Side-chain replacements in a minibinder against bacterial monofunctional chorismate mutase

Target, monofunctional chorismate mutase: MTHFVAIFFSSLFMCSNVFAGSVSSVSLGSLSSALNERMQVMKAVAGYKALHHLPIEDLPREQVVLDHMLQNAQQAGLEPHSVEPFVHALMNASKTIQYRYRADWLSSPDSAVPVRDLTETRQQIQQLDTQLLTAISQRLMTGAFSQEDKEFLMSHLTAPHLSESDKNSLFASLSRIQRQH

Starting binder: MQELYELMRELFLQLVELLENATSPEERQEIEEVIAFLEDIRFNYGDDPEIMEKFLEIAQQKVENLQKRQRRRQ

All structures were computed, so every effect on binding is a prediction rather than a measurement.

Round 1. Judged against the starting binder, Leu19 to Gly, Glu39 to Asp and Arg42 to Lys together diminished predicted binding. Leu19 had rested on target Tyr99, Glu39 had formed a salt bridge with target Arg102, and Arg42 had hydrogen-bonded to the backbone of target Leu106. The variant could not be placed reliably, but its shorter side chains may have failed to reach these partners.

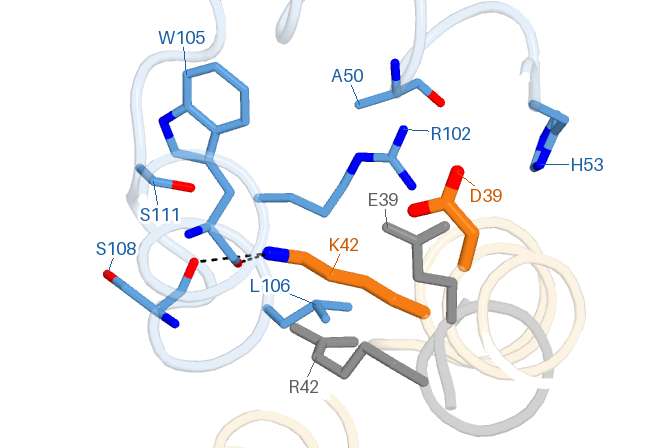
Binder Arg42 to Lys and Glu39 to Asp near target Arg102 and Leu106, with old side chains gray, new ones orange and target residues blue. The close-ups each come from a single predicted structure, whose polar contacts are dashed; a bond that most other predictions lack is treated as absent in the text.

Round 2. Our model estimated that Leu13 to Ile, Glu20 to Lys and Glu39 to Ala weakened binding. Leu13 had touched target Ala103, while Glu20 and Glu39 had paired with target Arg100 and Arg102, respectively. Losing those salt bridges was a plausible cost, although the new pose was uncertain.

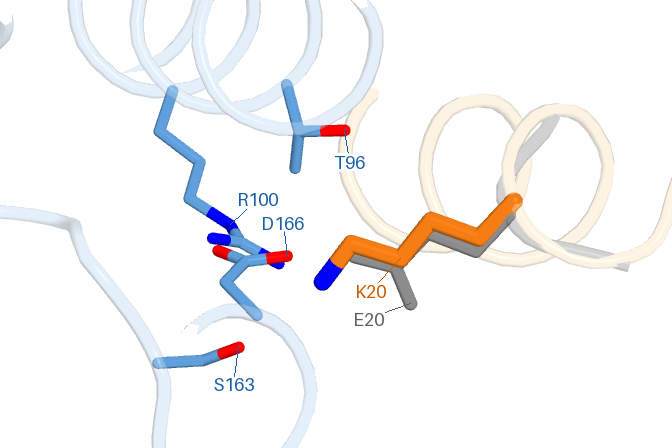
Glu20 to Lys, overlaid on the earlier pose, near target Thr96, Arg100 and Asp166.

Round 3. Arg28 to Val with Phe43 to Tyr was entered as roughly neutral for predicted binding. Arg28 had bridged to target Glu57 while lying near the like-charged target Lys95, and Phe43 had lacked a steady partner. No dependable pose emerged, but the lost attraction and lost repulsion may have offset each other.

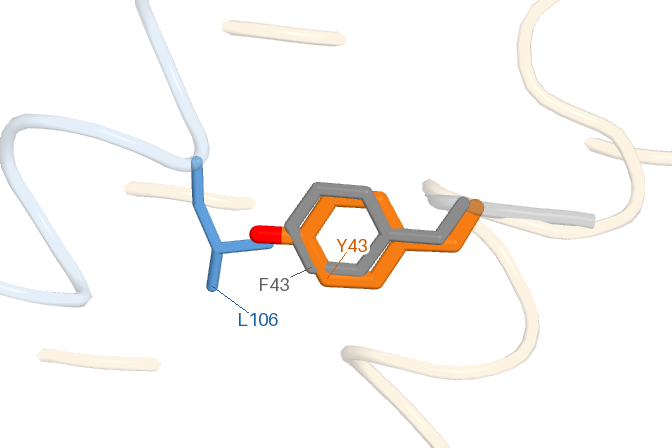
Phe43 to Tyr, overlaid on the earlier pose, with target Leu106.

Round 4. Leu19 to Met, Glu39 to Lys and Arg42 to Gln rendered the binder less potent in the prediction. The original residues had engaged target Tyr99, Arg102 and Leu106, and the new contacts were unresolved. Lys39 may have been repelled by target Arg102, though it was not tested alone.

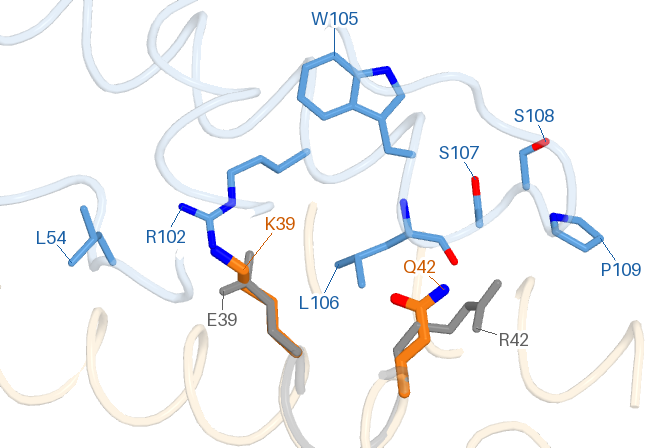
Arg42 to Gln and Glu39 to Lys, overlaid on the earlier pose, near target Arg102 and Leu106.

Round 5. What Arg9 to Phe with Pro25 to His did to predicted binding was reduce it. Arg9 had made a salt bridge with target Asp104 and hydrogen bonds to the target's Ser107 and Ala103 backbone, whereas Pro25 had no lasting contact. The variant's placement was doubtful, but a phenyl ring cannot reproduce those polar interactions.

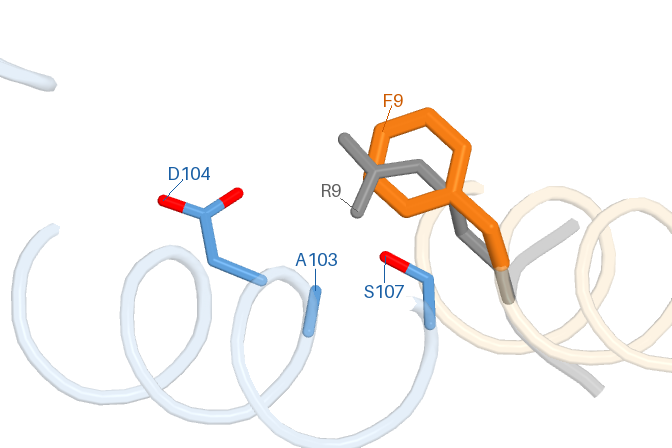
Arg9 to Phe beside target Ala103, Asp104 and Ser107.

Round 6. Judged against the incumbent, still the starting design, Phe12 to Tyr, Leu19 to Val and Arg42 to Lys conferred little change in predicted binding. Phe12 had lain against target Tyr99, Arg102, Ala103 and Leu106. The replacements kept aromatic, aliphatic and cationic character, respectively, which may explain the tolerance, though no trustworthy pose was available to check.

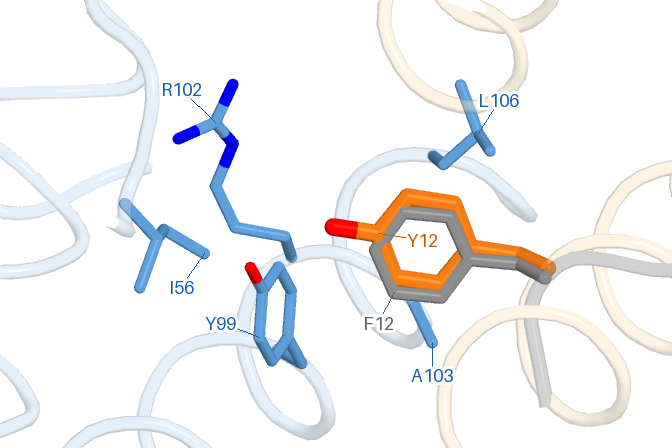
Phe12 to Tyr among target Tyr99, Arg102, Ala103 and Leu106.

Round 7. Our model estimated that Tyr5 to Phe with Glu32 to Gln boosted binding, and this variant became the incumbent. Binder position 5 moved its packing from target Pro109 to Ser107. Glu32 had hydrogen-bonded to the target's Tyr99 and Glu57 backbone, but held its negative charge close to that glutamate. Neutral Gln32 hydrogen-bonded to target Glu57 without the repulsion, a likely benefit, although neither replacement was isolated.

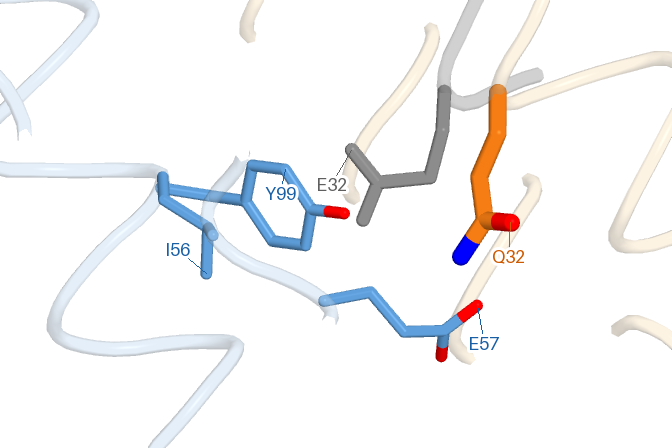
Glu32 to Gln beside target Ile56, Glu57 and Tyr99.

Round 8. Glu20 to Val was entered as favorable for predicted binding and carried forward. In the incumbent, Glu20 no longer bridged to target Arg100 but remained near target Asp166. Val20 made no steady contact, so the gain probably came from removing a repulsion between acids. Lysine had also removed it in round 2, where the accompanying replacements may have masked any benefit.

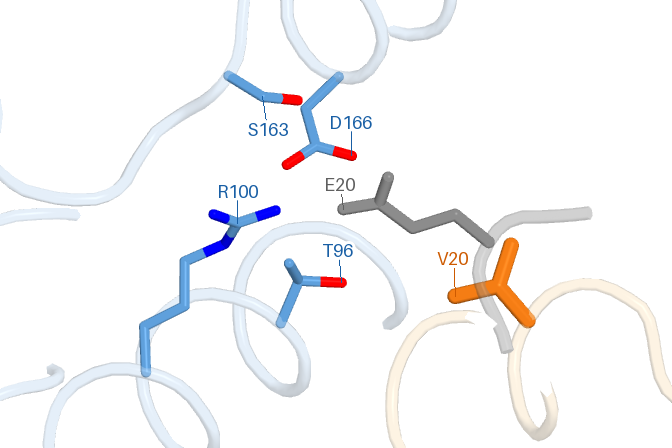
Glu20 to Val near target Thr96, Arg100 and Asp166.

Round 9. Leu19 to Met, Arg28 to Ala and Arg42 to His rendered the modelled binder far less potent. The replacements put at risk the packing on target Tyr99, the salt bridge to target Glu57 and the hydrogen bond to the backbone of target Leu106. Without a reliable pose, the loss could not be traced to any one of them.

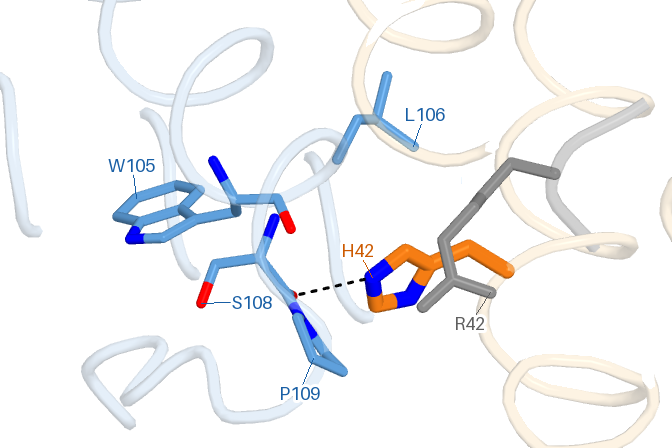
Arg42 to His near target Trp105, Leu106 and Pro109.

Round 10. What Phe5 to His, Arg9 to Ala and Arg28 to Asn did to predicted binding was reduce it sharply. The salt bridges to target Asp104 and Glu57 vanished, the binder shifted, and its Gln32 and Arg42 lost hydrogen bonds to target Glu57 and Leu106. New contacts, including hydrogen bonds from His5 and Gln2 to the target backbone, apparently did not compensate.

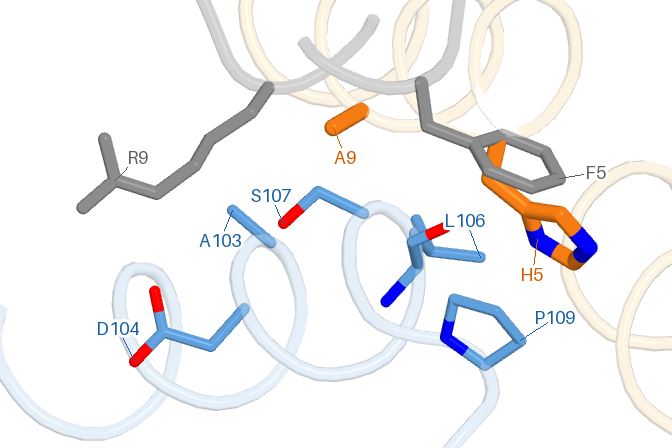
Arg9 to Ala and Phe5 to His near target Asp104, Leu106, Ser107 and Pro109.

Round 11. Judged against the incumbent, Leu7 to Gln, Arg9 to Lys and Met52 to Val conferred much improved predicted binding, and all were kept. Lys9 preserved the salt bridge to target Asp104 and now also packed against that residue, while binder Gln2 gained a hydrogen bond to the backbone of target Ser107. Lysine may have fitted better, but indirect effects from binder positions 7 and 52, which had no steady target contact before or after, could not be excluded.

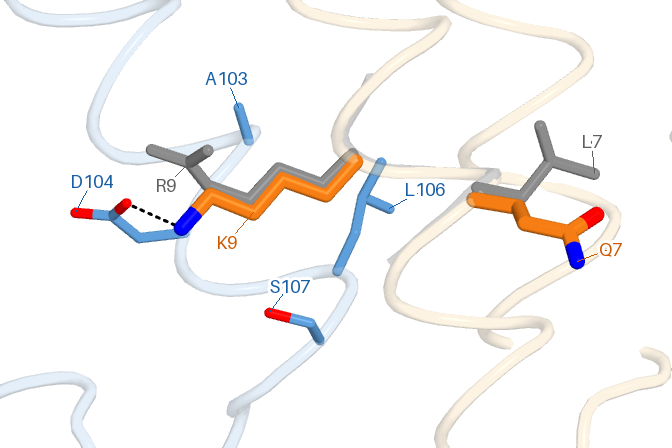
Arg9 to Lys and Leu7 to Gln, with target Ala103, Asp104 and Ser107.

Round 12. Our model estimated that Leu13 to Val diminished binding. Leucine had packed against target Ala103, which valine only grazed. The shorter, beta-branched side chain probably lacked the reach to cover that small hydrophobic surface.

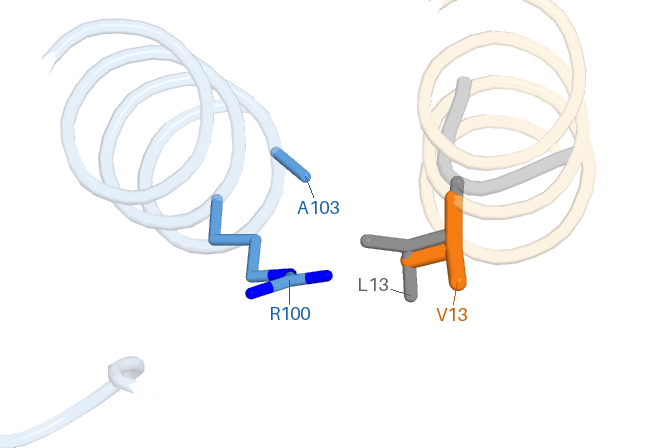
Leu13 to Val beside target Arg100 and Ala103.

Round 13. Phe12 to Ala was entered as favorable for predicted binding, giving a new incumbent. The ring had touched target Tyr99, Arg102, Ala103 and Leu106, whereas alanine reached only Ala103. However, binder Val16 gained packing on target Arg100, and binder Glu39 on target Leu106. Removing bulk may have let both binder helices settle better against the target.

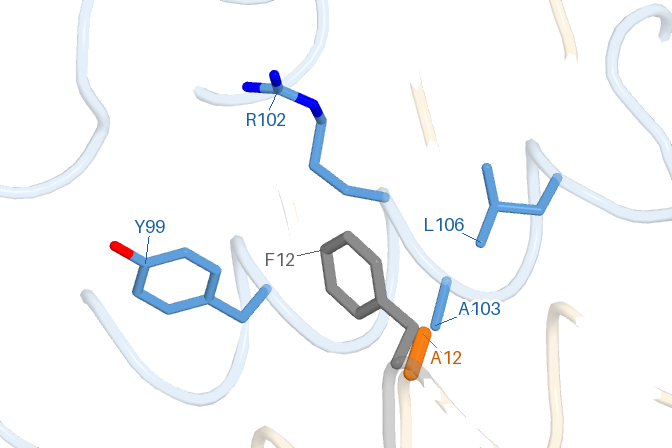
Phe12 to Ala among target Tyr99, Arg102, Ala103 and Leu106.

Round 14. Phe5 to Asp, Arg28 to Ile and Arg42 to Lys rendered the binder far less potent in the prediction. Asp5 still touched target Ser107 and Lys42 kept its hold on target Leu106, but Ile28 gave up the salt bridge to target Glu57. Binder Gln2 also lost its hydrogen bond, and Lys9 its packing on target Ala103. Any of these losses may have contributed.

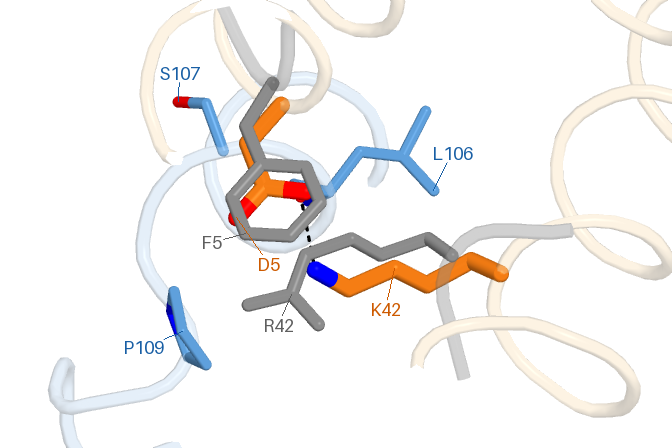
Arg42 to Lys and Phe5 to Asp near target Leu106, Ser107 and Pro109.

Round 15. What Gln32 to Lys did to predicted binding was essentially nothing, so glutamine stayed. Hydrogen bonds to target Glu57 and Tyr99 gave way to packing and a salt bridge with that glutamate, while binder Val16 came off target Arg100. The exchange appeared to be about even.

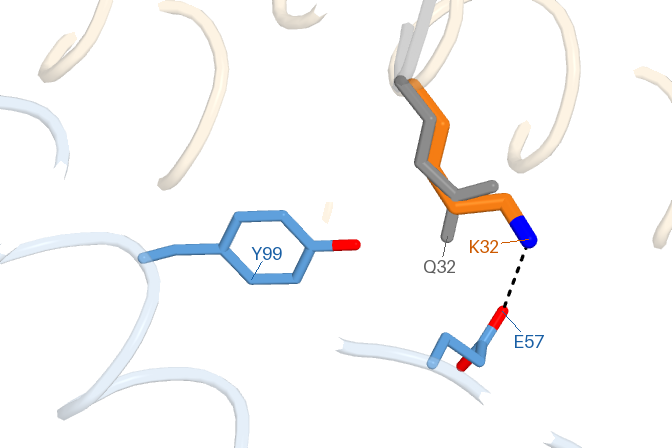
Gln32 to Lys beside target Glu57 and Tyr99.

Round 16. Judged against the incumbent, Gln2 to Arg, Glu6 to Ile and Ala12 to Asp conferred weaker predicted binding. Arg2 lost the hydrogen bond to the backbone of target Ser107, and Ile6 only brushed that serine, where Glu6 had packed. Asp12 touched target Ala103 and Leu106, while binder Glu39 lost contact with the latter. A carboxylate on this nonpolar patch may have been costly, but its effect was not isolated.

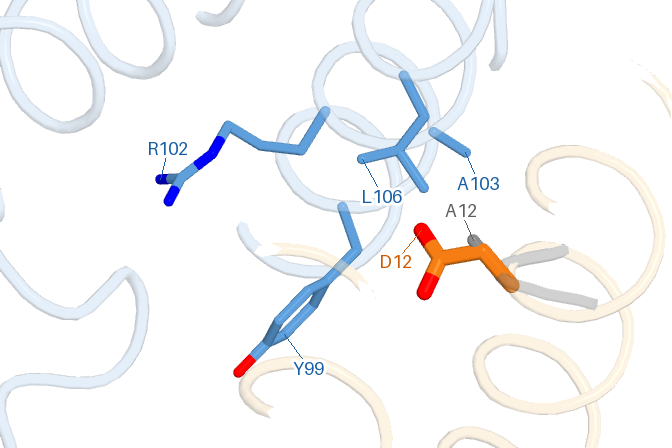
Ala12 to Asp among target Tyr99, Arg102, Ala103 and Leu106.

The best design was the incumbent from round 13, predicted to bind far better than the start and modelled with a confident interface. It carried Tyr5 to Phe, Leu7 to Gln, Arg9 to Lys, Phe12 to Ala, Glu20 to Val, Glu32 to Gln and Met52 to Val.

Final binder: MQELFEQMKELALQLVELLVNATSPEERQEIQEVIAFLEDIRFNYGDDPEIVEKFLEIAQQKVENLQKRQRRRQ

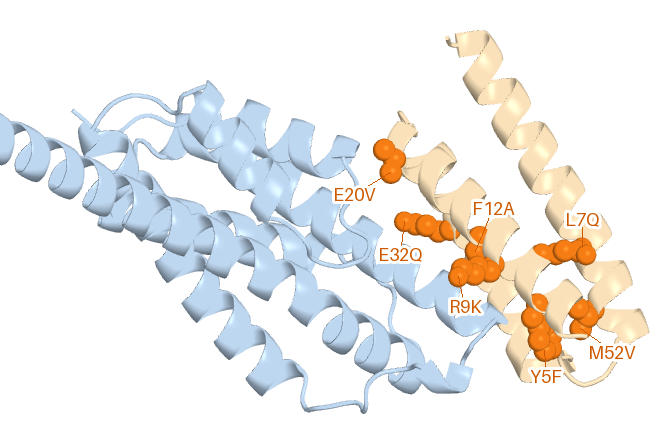
The final complex, with the target pale blue, the binder pale orange and side chains that differ from the start as orange spheres.

The predictions favored a binder that covered the target helix from Tyr99 to Ser107 with nonpolar side chains bordered by complementary charges. Binder Val16, Leu19 and Ile35 covered target Tyr99, and Met8 met target Leu106. Over target Ala103, single replacements favored small alanine over phenylalanine at position 12, and the longer leucine over valine at 13. Binder Gln2, Phe5 and Glu6 gathered around target Ser107.

Around that core, the favored design paired binder Lys9, Glu17, Arg28 and Glu39 with target Asp104, Arg100, Glu57 and Arg102, respectively, and offered a hydrogen-bond donor at position 42 to the backbone of target Leu106. Support for these pairings was less direct, since Glu17 was never varied and the others changed only in combinations. At position 32, glutamine and lysine served about equally. The predictions argued against acids facing target Glu57 or Asp166 and, more tentatively, against an acid at binder position 5 or 12 or the loss of the positive charge at 9 or the negative charge at 39.